# Fitting a nanobody to the helices and loop of an addiction module antidote protein

The surface covered by this nanobody consisted of two helical stretches and an adjoining proline-containing loop on an addiction module antidote protein from Sphingomonadales. It offered hydrophobic side chains, exposed backbone and a few charges.

Target sequence: MRIECLARRAELQELPDQAVRAVRALRRWVAARGTGRCTMDSLRAQLGCLRAAVHLQLLLEEVGAAWPEPFSVSPPCCPRLSHDETTLAGMLSLAAAADRPGFDRLLSDLLAEDVRERLYHSARVLSGVLPA

Starting nanobody: QVQLQESGGGLVQAGGSLRLSCTTSGFTSDYGALSWFRQAPGEEREFVGAINWRNGKTDYADSVKGRFTISRDNAKNTFYLQMNSLKTEDTAVYYCAKAELNFNLRVPGLYDYWGQGTQVTVSS

Structure prediction before any mutation:
Amino acid sequence: MRIECLARRAELQELPDQAVRAVRALRRWVAARGTGRCTMDSLRAQLGCLRAAVHLQLLLEEVGAAWPEPFSVSPPCCPRLSHDETTLAGMLSLAAAADRPGFDRLLSDLLAEDVRERLYHSARVLSGVLPA
Amino acid sequence: QVQLQESGGGLVQAGGSLRLSCTTSGFTSDYGALSWFRQAPGEEREFVGAINWRNGKTDYADSVKGRFTISRDNAKNTFYLQMNSLKTEDTAVYYCAKAELNFNLRVPGLYDYWGQGTQVTVSS
């Protein structure tokens, strides 16, 4: 792992397509929530699929409820990821790969085991319904 | 149903201290965060600080960091804002608020429940 990778914030375009879509949907979902707009309409518009929107909303609610510090969400048009958005993208990629040990290594300093178990399951379900 | 009630506001001289209370009821989980906001006349609500409900970790606006402290008494379902070294600029109505989700907690629109507010006036 290079020191440069630890020192700089990742860019949105460096993520796999599913993760890019999820992070963009998160940003719009938070913006809609903050202005009193319909959050489900926001997710459906971003994902093009009701099933994916429902499962992403469930995952985001679980993340938001359990996160031990304020989860920093970047503005919708920002080309860079916050540290928390990078963590979410990693969660999705590891869950899609069915890599539970990697998922735990990503989150063990942040979240308790019961929370990690719930989030892993939700991310696995989401990965199965997100369009490729 | 979640309800929030502030108390402890009043008049205090600059340099003084005041402790606000936020009594909470109707919570069904220990997730999310409680926060204090304040609003001076003609201004938008300003973030003061937040405490994570479950782990007690805190975050503060730069303008109050080191002077204000948020704490929790679980036995009484009460959160406190201890305000020290008060300045005239701290004069405002202070609100407690509950967010069910810990996203961007400095944004007032992301809070689901609000108290009615308590006035704090700092005189010179």

All structures and binding changes here were computed from modelled interfaces, not measured. Numbering is sequential along each chain, with no antibody scheme. Every replacement was in the nanobody, and the starting design was the first running best.

## Step 1: p.Tyr31Pro/p.Phe103Trp/p.Gly109Arg

Tyr31 in CDR1 rested on target Ala65. In CDR3, Phe103 occupied a pocket of target Leu26, Trp29, Val30, Leu60, Val63, Gly64, Phe71 and Val73, while Gly109 grazed target Arg33 and Gly34.

The combination was expected to hurt badly. No reliable pose emerged. Tryptophan may have been too large for the pocket, though its effect was not isolated.

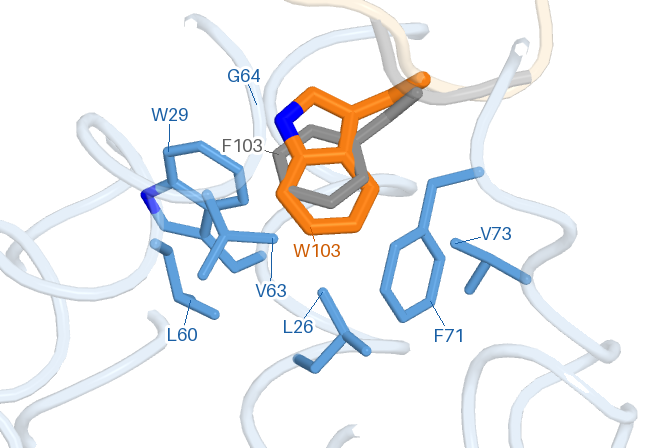
Close-up of p.Phe103Trp, with the old side chain gray, the new one orange, and target residues including Trp29, Leu60 and Phe71 blue. In every panel, a dashed line is a polar contact in that particular model; the text goes by what most predictions agree on, which may be fewer bonds.

## Step 2: p.Leu101Thr/p.Gly109Ala

CDR3 Leu101 lay across target Trp29, Arg33, Glu61, Gly64 and Ala65, whereas Gly109 hardly reached the target.

These replacements were predicted to destabilize the complex severely, and the nanobody could not be placed with confidence. A short, polar threonine might have failed to span the helices as leucine did.

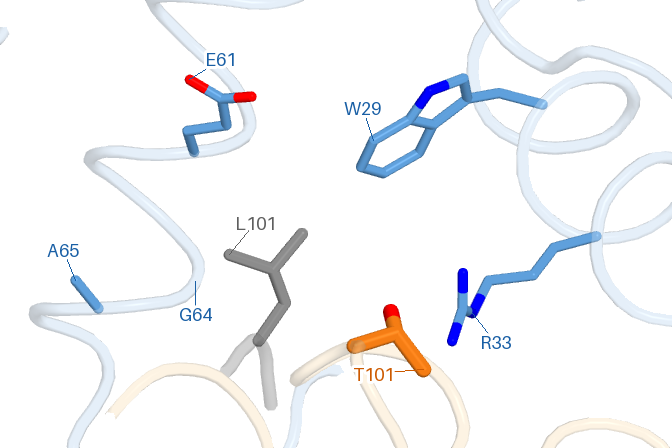
The p.Leu101Thr site with target Trp29, Arg33 and Glu61.

## Step 3: p.Tyr31Asn/p.Asn52Phe/p.Val107Asp

Tyr31 touched target Ala65, CDR2 Asn52 hydrogen-bonded to the backbone of target Pro68, and CDR3 Val107 had no lasting contact.

The modelled interface improved, making this the running best. Asn31 still touched Ala65, Asp107 stayed free, and Phe52 lay against target Pro68, Glu69 and Pro70. A ring against prolines may have outweighed the loop packing lost by binder Lys57 and Leu105, but any of the replacements could have contributed.

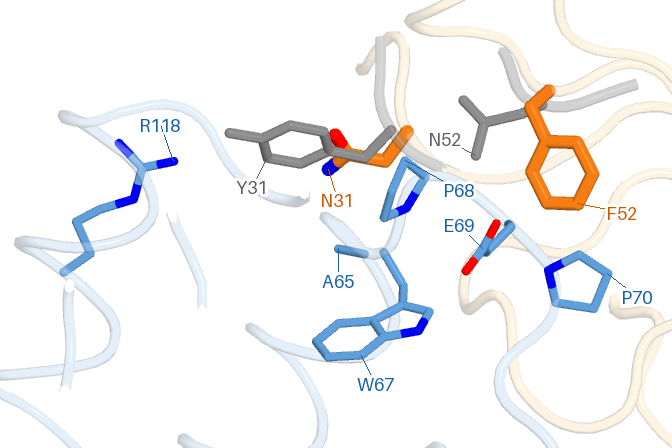
The p.Asn52Phe/p.Tyr31Asn sites with target Ala65, Pro68, Glu69 and Pro70.

## Step 4: p.Asn31Arg/p.Leu110Phe

Asn31 sat against target Ala65, and CDR3 Leu110 covered target Val30, Arg33 and Gly34.

Binding was predicted to weaken greatly. Both new residues kept those partners, but binder Leu101 lost target Arg33 and binder Phe103 lost target Val73. Extra bulk may have nudged CDR3 out of place.

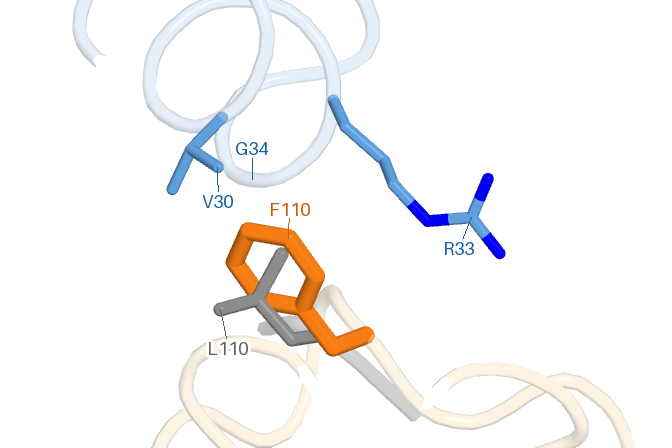
The p.Leu110Phe site with target Val30, Arg33 and Gly34.

## Step 5: p.Phe52Lys/p.Lys57Tyr/p.Leu101Glu

Phe52 covered the target loop, CDR2 Lys57 formed a salt bridge with target Glu69, and Leu101 spanned the helices.

The modelled interface deteriorated. Lys52 hydrogen-bonded to the target backbone, and Tyr57 traded the salt bridge for packing against target Glu69 and Pro70. Glu101 still touched target Trp29 and Arg33 but came close to target Glu61, so charge repulsion was a plausible cost.

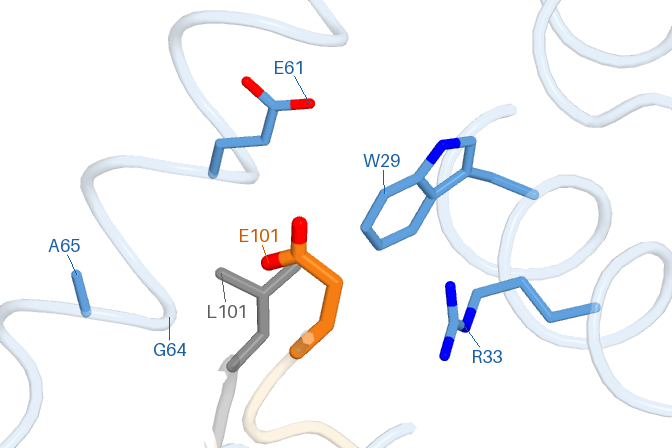
The p.Leu101Glu site with target Trp29, Arg33 and Glu61.

## Step 6: p.Phe52Asn/p.Glu100Asp/p.Asn104Glu

Phe52 lay on the target loop, and CDR3 Glu100 skimmed target Gly64 and Ala65. Nearby Asn104 hydrogen-bonded to the backbone of target Phe71 and Val73.

This set was expected to hurt substantially. Asn52 regained its bond to target Pro68, Asp100 remained peripheral, and Glu104 kept the backbone bonds while also touching target Ser72. Binder Phe103 lost target Val73, but the contacts otherwise explained little.

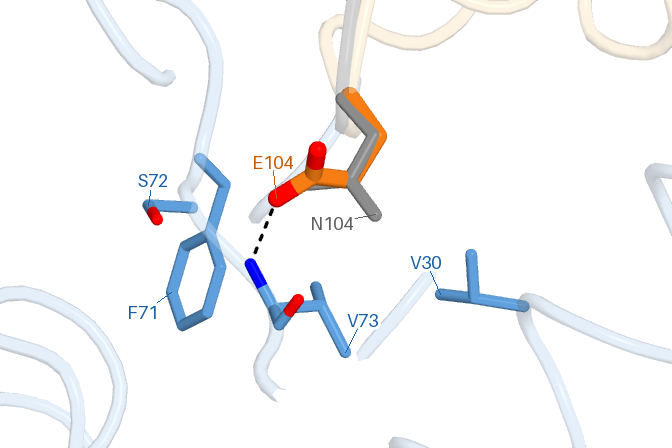
The p.Asn104Glu site with target Phe71, Ser72 and Val73.

## Step 7: p.Asn102Arg/p.Asn104Arg

CDR3 Asn102 paired backbone to backbone with target Gly64 and Phe71 and also bonded to the target's Trp67 backbone. Asn104 held the backbone of target Phe71 and Val73.

The pair was predicted to weaken binding sharply. Arg102 preserved its bonds, but Arg104 merely leaned on target Val30 and Val73, and binder Asn55 switched from target Pro68 to Glu69. Losing backbone bonds probably loosened the hold on the loop.

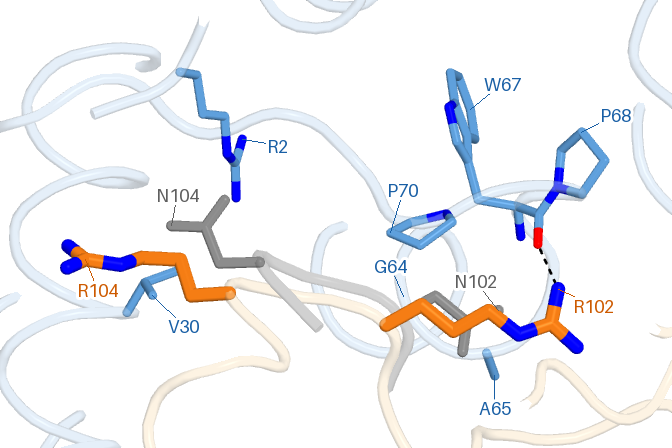
The p.Asn102Arg/p.Asn104Arg sites with target Val30, Gly64, Trp67 and Pro70.

## Step 8: p.Asn31Lys/p.Phe103Asp

Asn31 contacted target Ala65, and Phe103 filled the hydrophobic pocket.

The modelled interface deteriorated drastically, leaving no trustworthy pose. The likeliest cause was replacing a ring with a small carboxylate, which is costly to bury among nonpolar side chains.

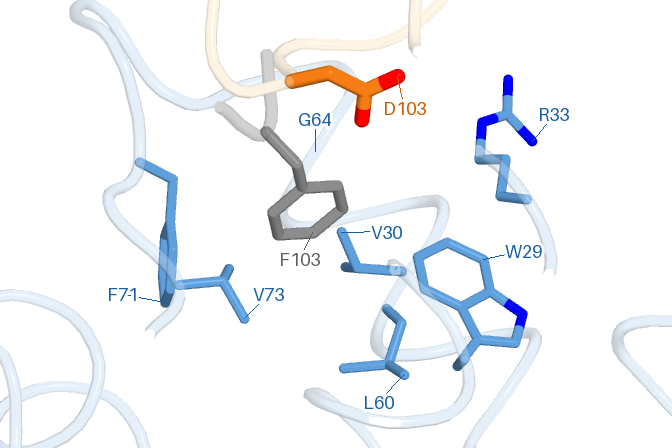
The p.Phe103Asp variant laid onto the earlier design's pose, with target Trp29, Leu60 and Phe71.

## Step 9: p.Asn102Ala/p.Phe103Tyr

Asn102 bonded to the backbone of target Gly64, Trp67 and Phe71, while Phe103 met the pocket through packing alone.

Together the replacements were predicted to stabilize the complex, and both entered the running best. Ala102 gave up the Trp67 bond but kept the backbone pairing, which needs no polar side chain. Tyr103 retained most of the packing and hydrogen-bonded to the backbone of target Leu60 and Gly64. Its hydroxyl plausibly anchored the ring.

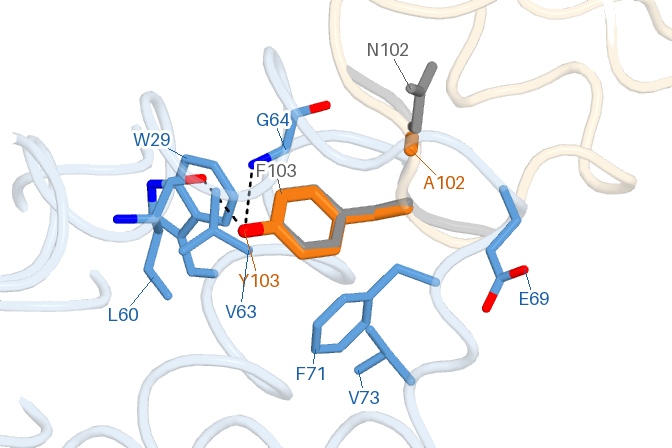
The p.Phe103Tyr/p.Asn102Ala sites with target Trp29, Leu60, Gly64 and Phe71.

## Step 10: p.Asn31Met/p.Leu110Trp

Asn31 touched target Ala65, and Leu110 lay over target Val30, Arg33 and Gly34.

Predicted binding weakened markedly. Met31 kept Ala65, while Trp110 reached target Trp29 and left Gly34. Binder Asn104 lost its bond and packing with target Val73, suggesting that the large ring disturbed the neighbouring part of CDR3.

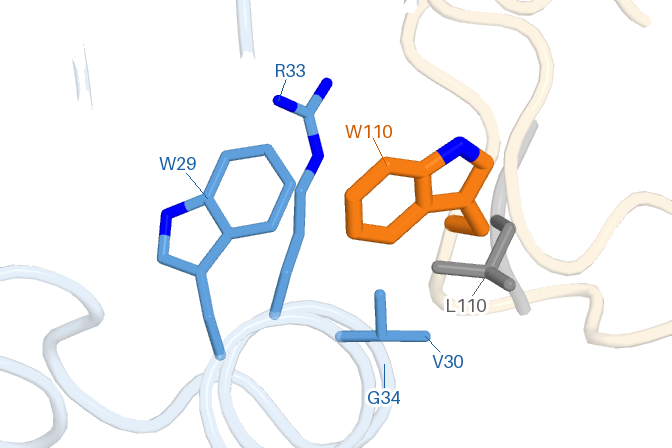
The p.Leu110Trp site with target Trp29, Val30 and Arg33.

## Step 11: p.Phe52Asn/p.Gly109Arg

Phe52 rested on target Pro68, Glu69 and Pro70, and Gly109 only brushed target Arg33 and Gly34.

This variant was predicted to strengthen binding and became the running best. Asn52 bonded to the backbone of target Trp67 and Pro68, Arg109 took over target Gly34 from binder Leu110, and binder Leu105 regained target Pro70. Each replacement had appeared in an unfavourable set (steps 6 and 1), so the accompanying residues apparently mattered.

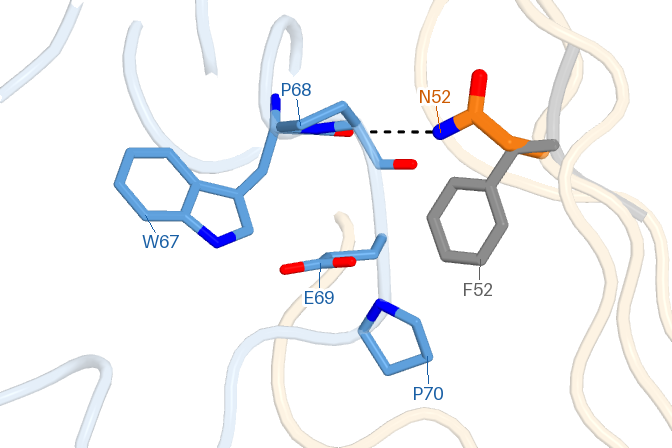
The p.Phe52Asn site with target Trp67, Pro68, Glu69 and Pro70.

## Step 12: p.Asn31Ile/p.Leu110Val

Asn31 met target Ala65, and Leu110 now covered target Val30 and Arg33.

A large destabilization of the complex was predicted. Ile31 had no steady partner, Val110 made only a backbone hydrogen bond to Arg33, and binder Asn52 and Arg109 also lost contacts. Valine may have been too short to pack against the helix.

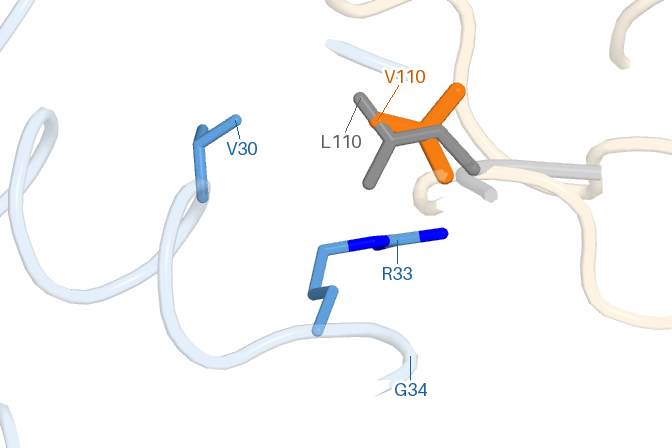
The p.Leu110Val site with target Val30, Arg33 and Gly34.

## Step 13: p.Asn31Phe/p.Tyr103Phe

Asn31 lay against target Ala65, and Tyr103 filled the pocket while bonding to target Leu60 and Gly64.

The change was expected to hurt. Phe31 kept Ala65 and Phe103 kept the pocket packing, but the hydroxyl's bonds disappeared. Like step 9, this suggested that the hydroxyl was useful, although neither step changed it alone.

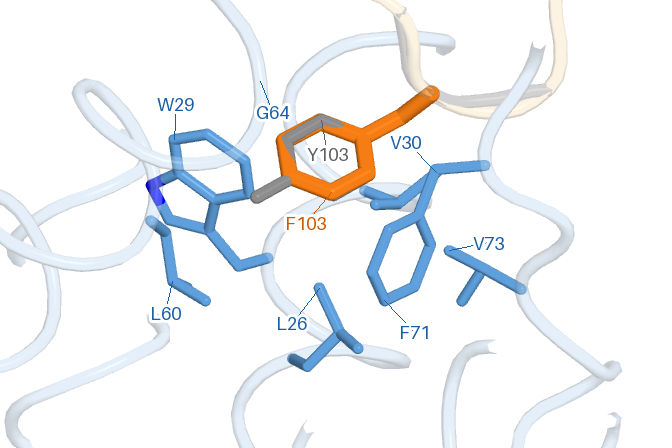
The p.Tyr103Phe site with target Trp29, Leu60, Gly64 and Phe71.

## Step 14: p.Tyr103Met/p.Asn104Phe/p.Arg109Thr

Tyr103 occupied the pocket, Asn104 held the backbone of target Phe71 and Val73, and Arg109 touched target Gly34.

The modelled interface deteriorated severely, and no dependable binding geometry was found. Removing the pocket ring together with its polar neighbour probably undermined the centre of the interface.

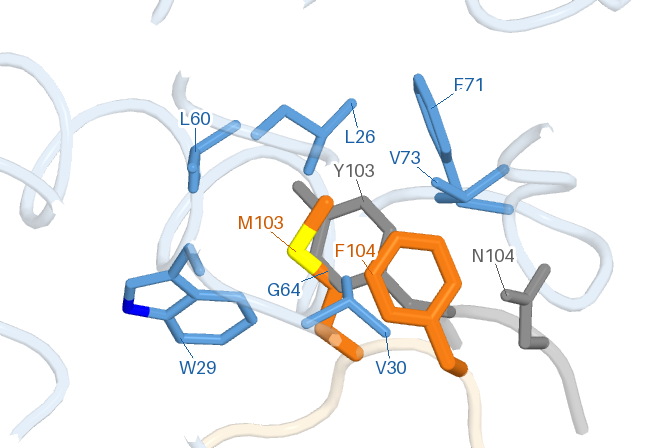
The p.Tyr103Met/p.Asn104Phe sites with target Trp29, Leu60, Phe71 and Val73.

## Step 15: p.Asn55Ser/p.Arg109Lys

CDR2 Asn55 hydrogen-bonded to the backbone of target Pro68, and Arg109 rested on target Gly34.

Predicted binding was essentially unchanged, so the running best stayed. Ser55 kept the bond and also packed against Pro68, while Lys109 still reached Gly34. Similar chemistry seemed sufficient at both positions.

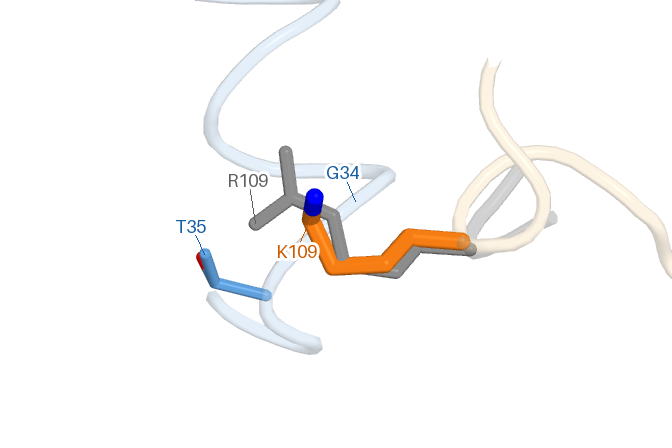
The p.Arg109Lys site with target Gly34 and Thr35.

## Step 16: p.Gly32Tyr/p.Asn52Leu/p.Leu110Trp

CDR1 Gly32 paired backbone to backbone with target Ala65, Asn52 bonded to target Trp67 and Pro68, and Leu110 touched target Val30 and Arg33.

These replacements were predicted to weaken binding greatly. Tyr32 had no steady contact, Leu52 exchanged hydrogen bonds for packing against target Glu69 and Pro70, and Trp110 added target Trp29. The extra nonpolar contact apparently could not repay the lost backbone bonds.

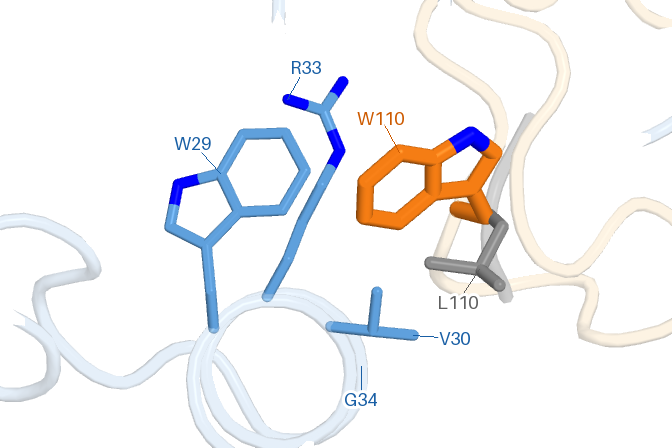
The p.Leu110Trp site with target Trp29, Val30, Arg33 and Gly34.

## What this target wanted from a binder

The overall best came from step 11 and differed from the start by p.Tyr31Asn/p.Asn102Ala/p.Phe103Tyr/p.Val107Asp/p.Gly109Arg, with position 52 back at asparagine. Its interface was modelled confidently, and its predicted binding was far stronger than the starting design's.

Final nanobody: QVQLQESGGGLVQAGGSLRLSCTTSGFTSDNGALSWFRQAPGEEREFVGAINWRNGKTDYADSVKGRFTISRDNAKNTFYLQMNSLKTEDTAVYYCAKAELAYNLRDPRLYDYWGQGTQVTVSS

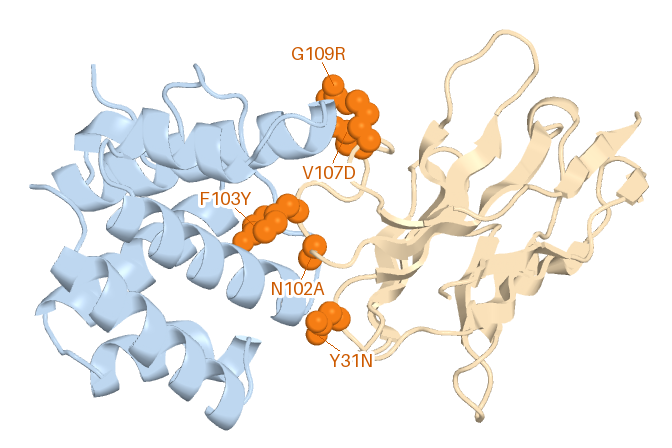
The whole final complex, with the target pale blue, the binder pale orange and side chains differing from the start as orange spheres.

The predictions favored an interface carried by binder positions 101 to 104, although replacements always came in groups and individual roles remained inferences. That meant leucine at 101 across the helices, a backbone at 102 paired with target Gly64 and Phe71, tyrosine at 103 in the pocket, and asparagine at 104 along the loop.

Around that core, they favored leucine at binder position 110, glycine at 32, and small polar residues at 52 and 55 to meet exposed target backbone, though phenylalanine at 52 also served in one background. Arginine or lysine suited 109, and binder Asp112 retained its salt bridge with target Arg33. Every set that replaced binder Asn31 fared worse, for no clear reason in its contacts.

The predictions argued against sets with threonine or glutamate at binder position 101, tryptophan, methionine or aspartate at 103, large or charged residues at 104, and aromatic or shorter side chains at 110.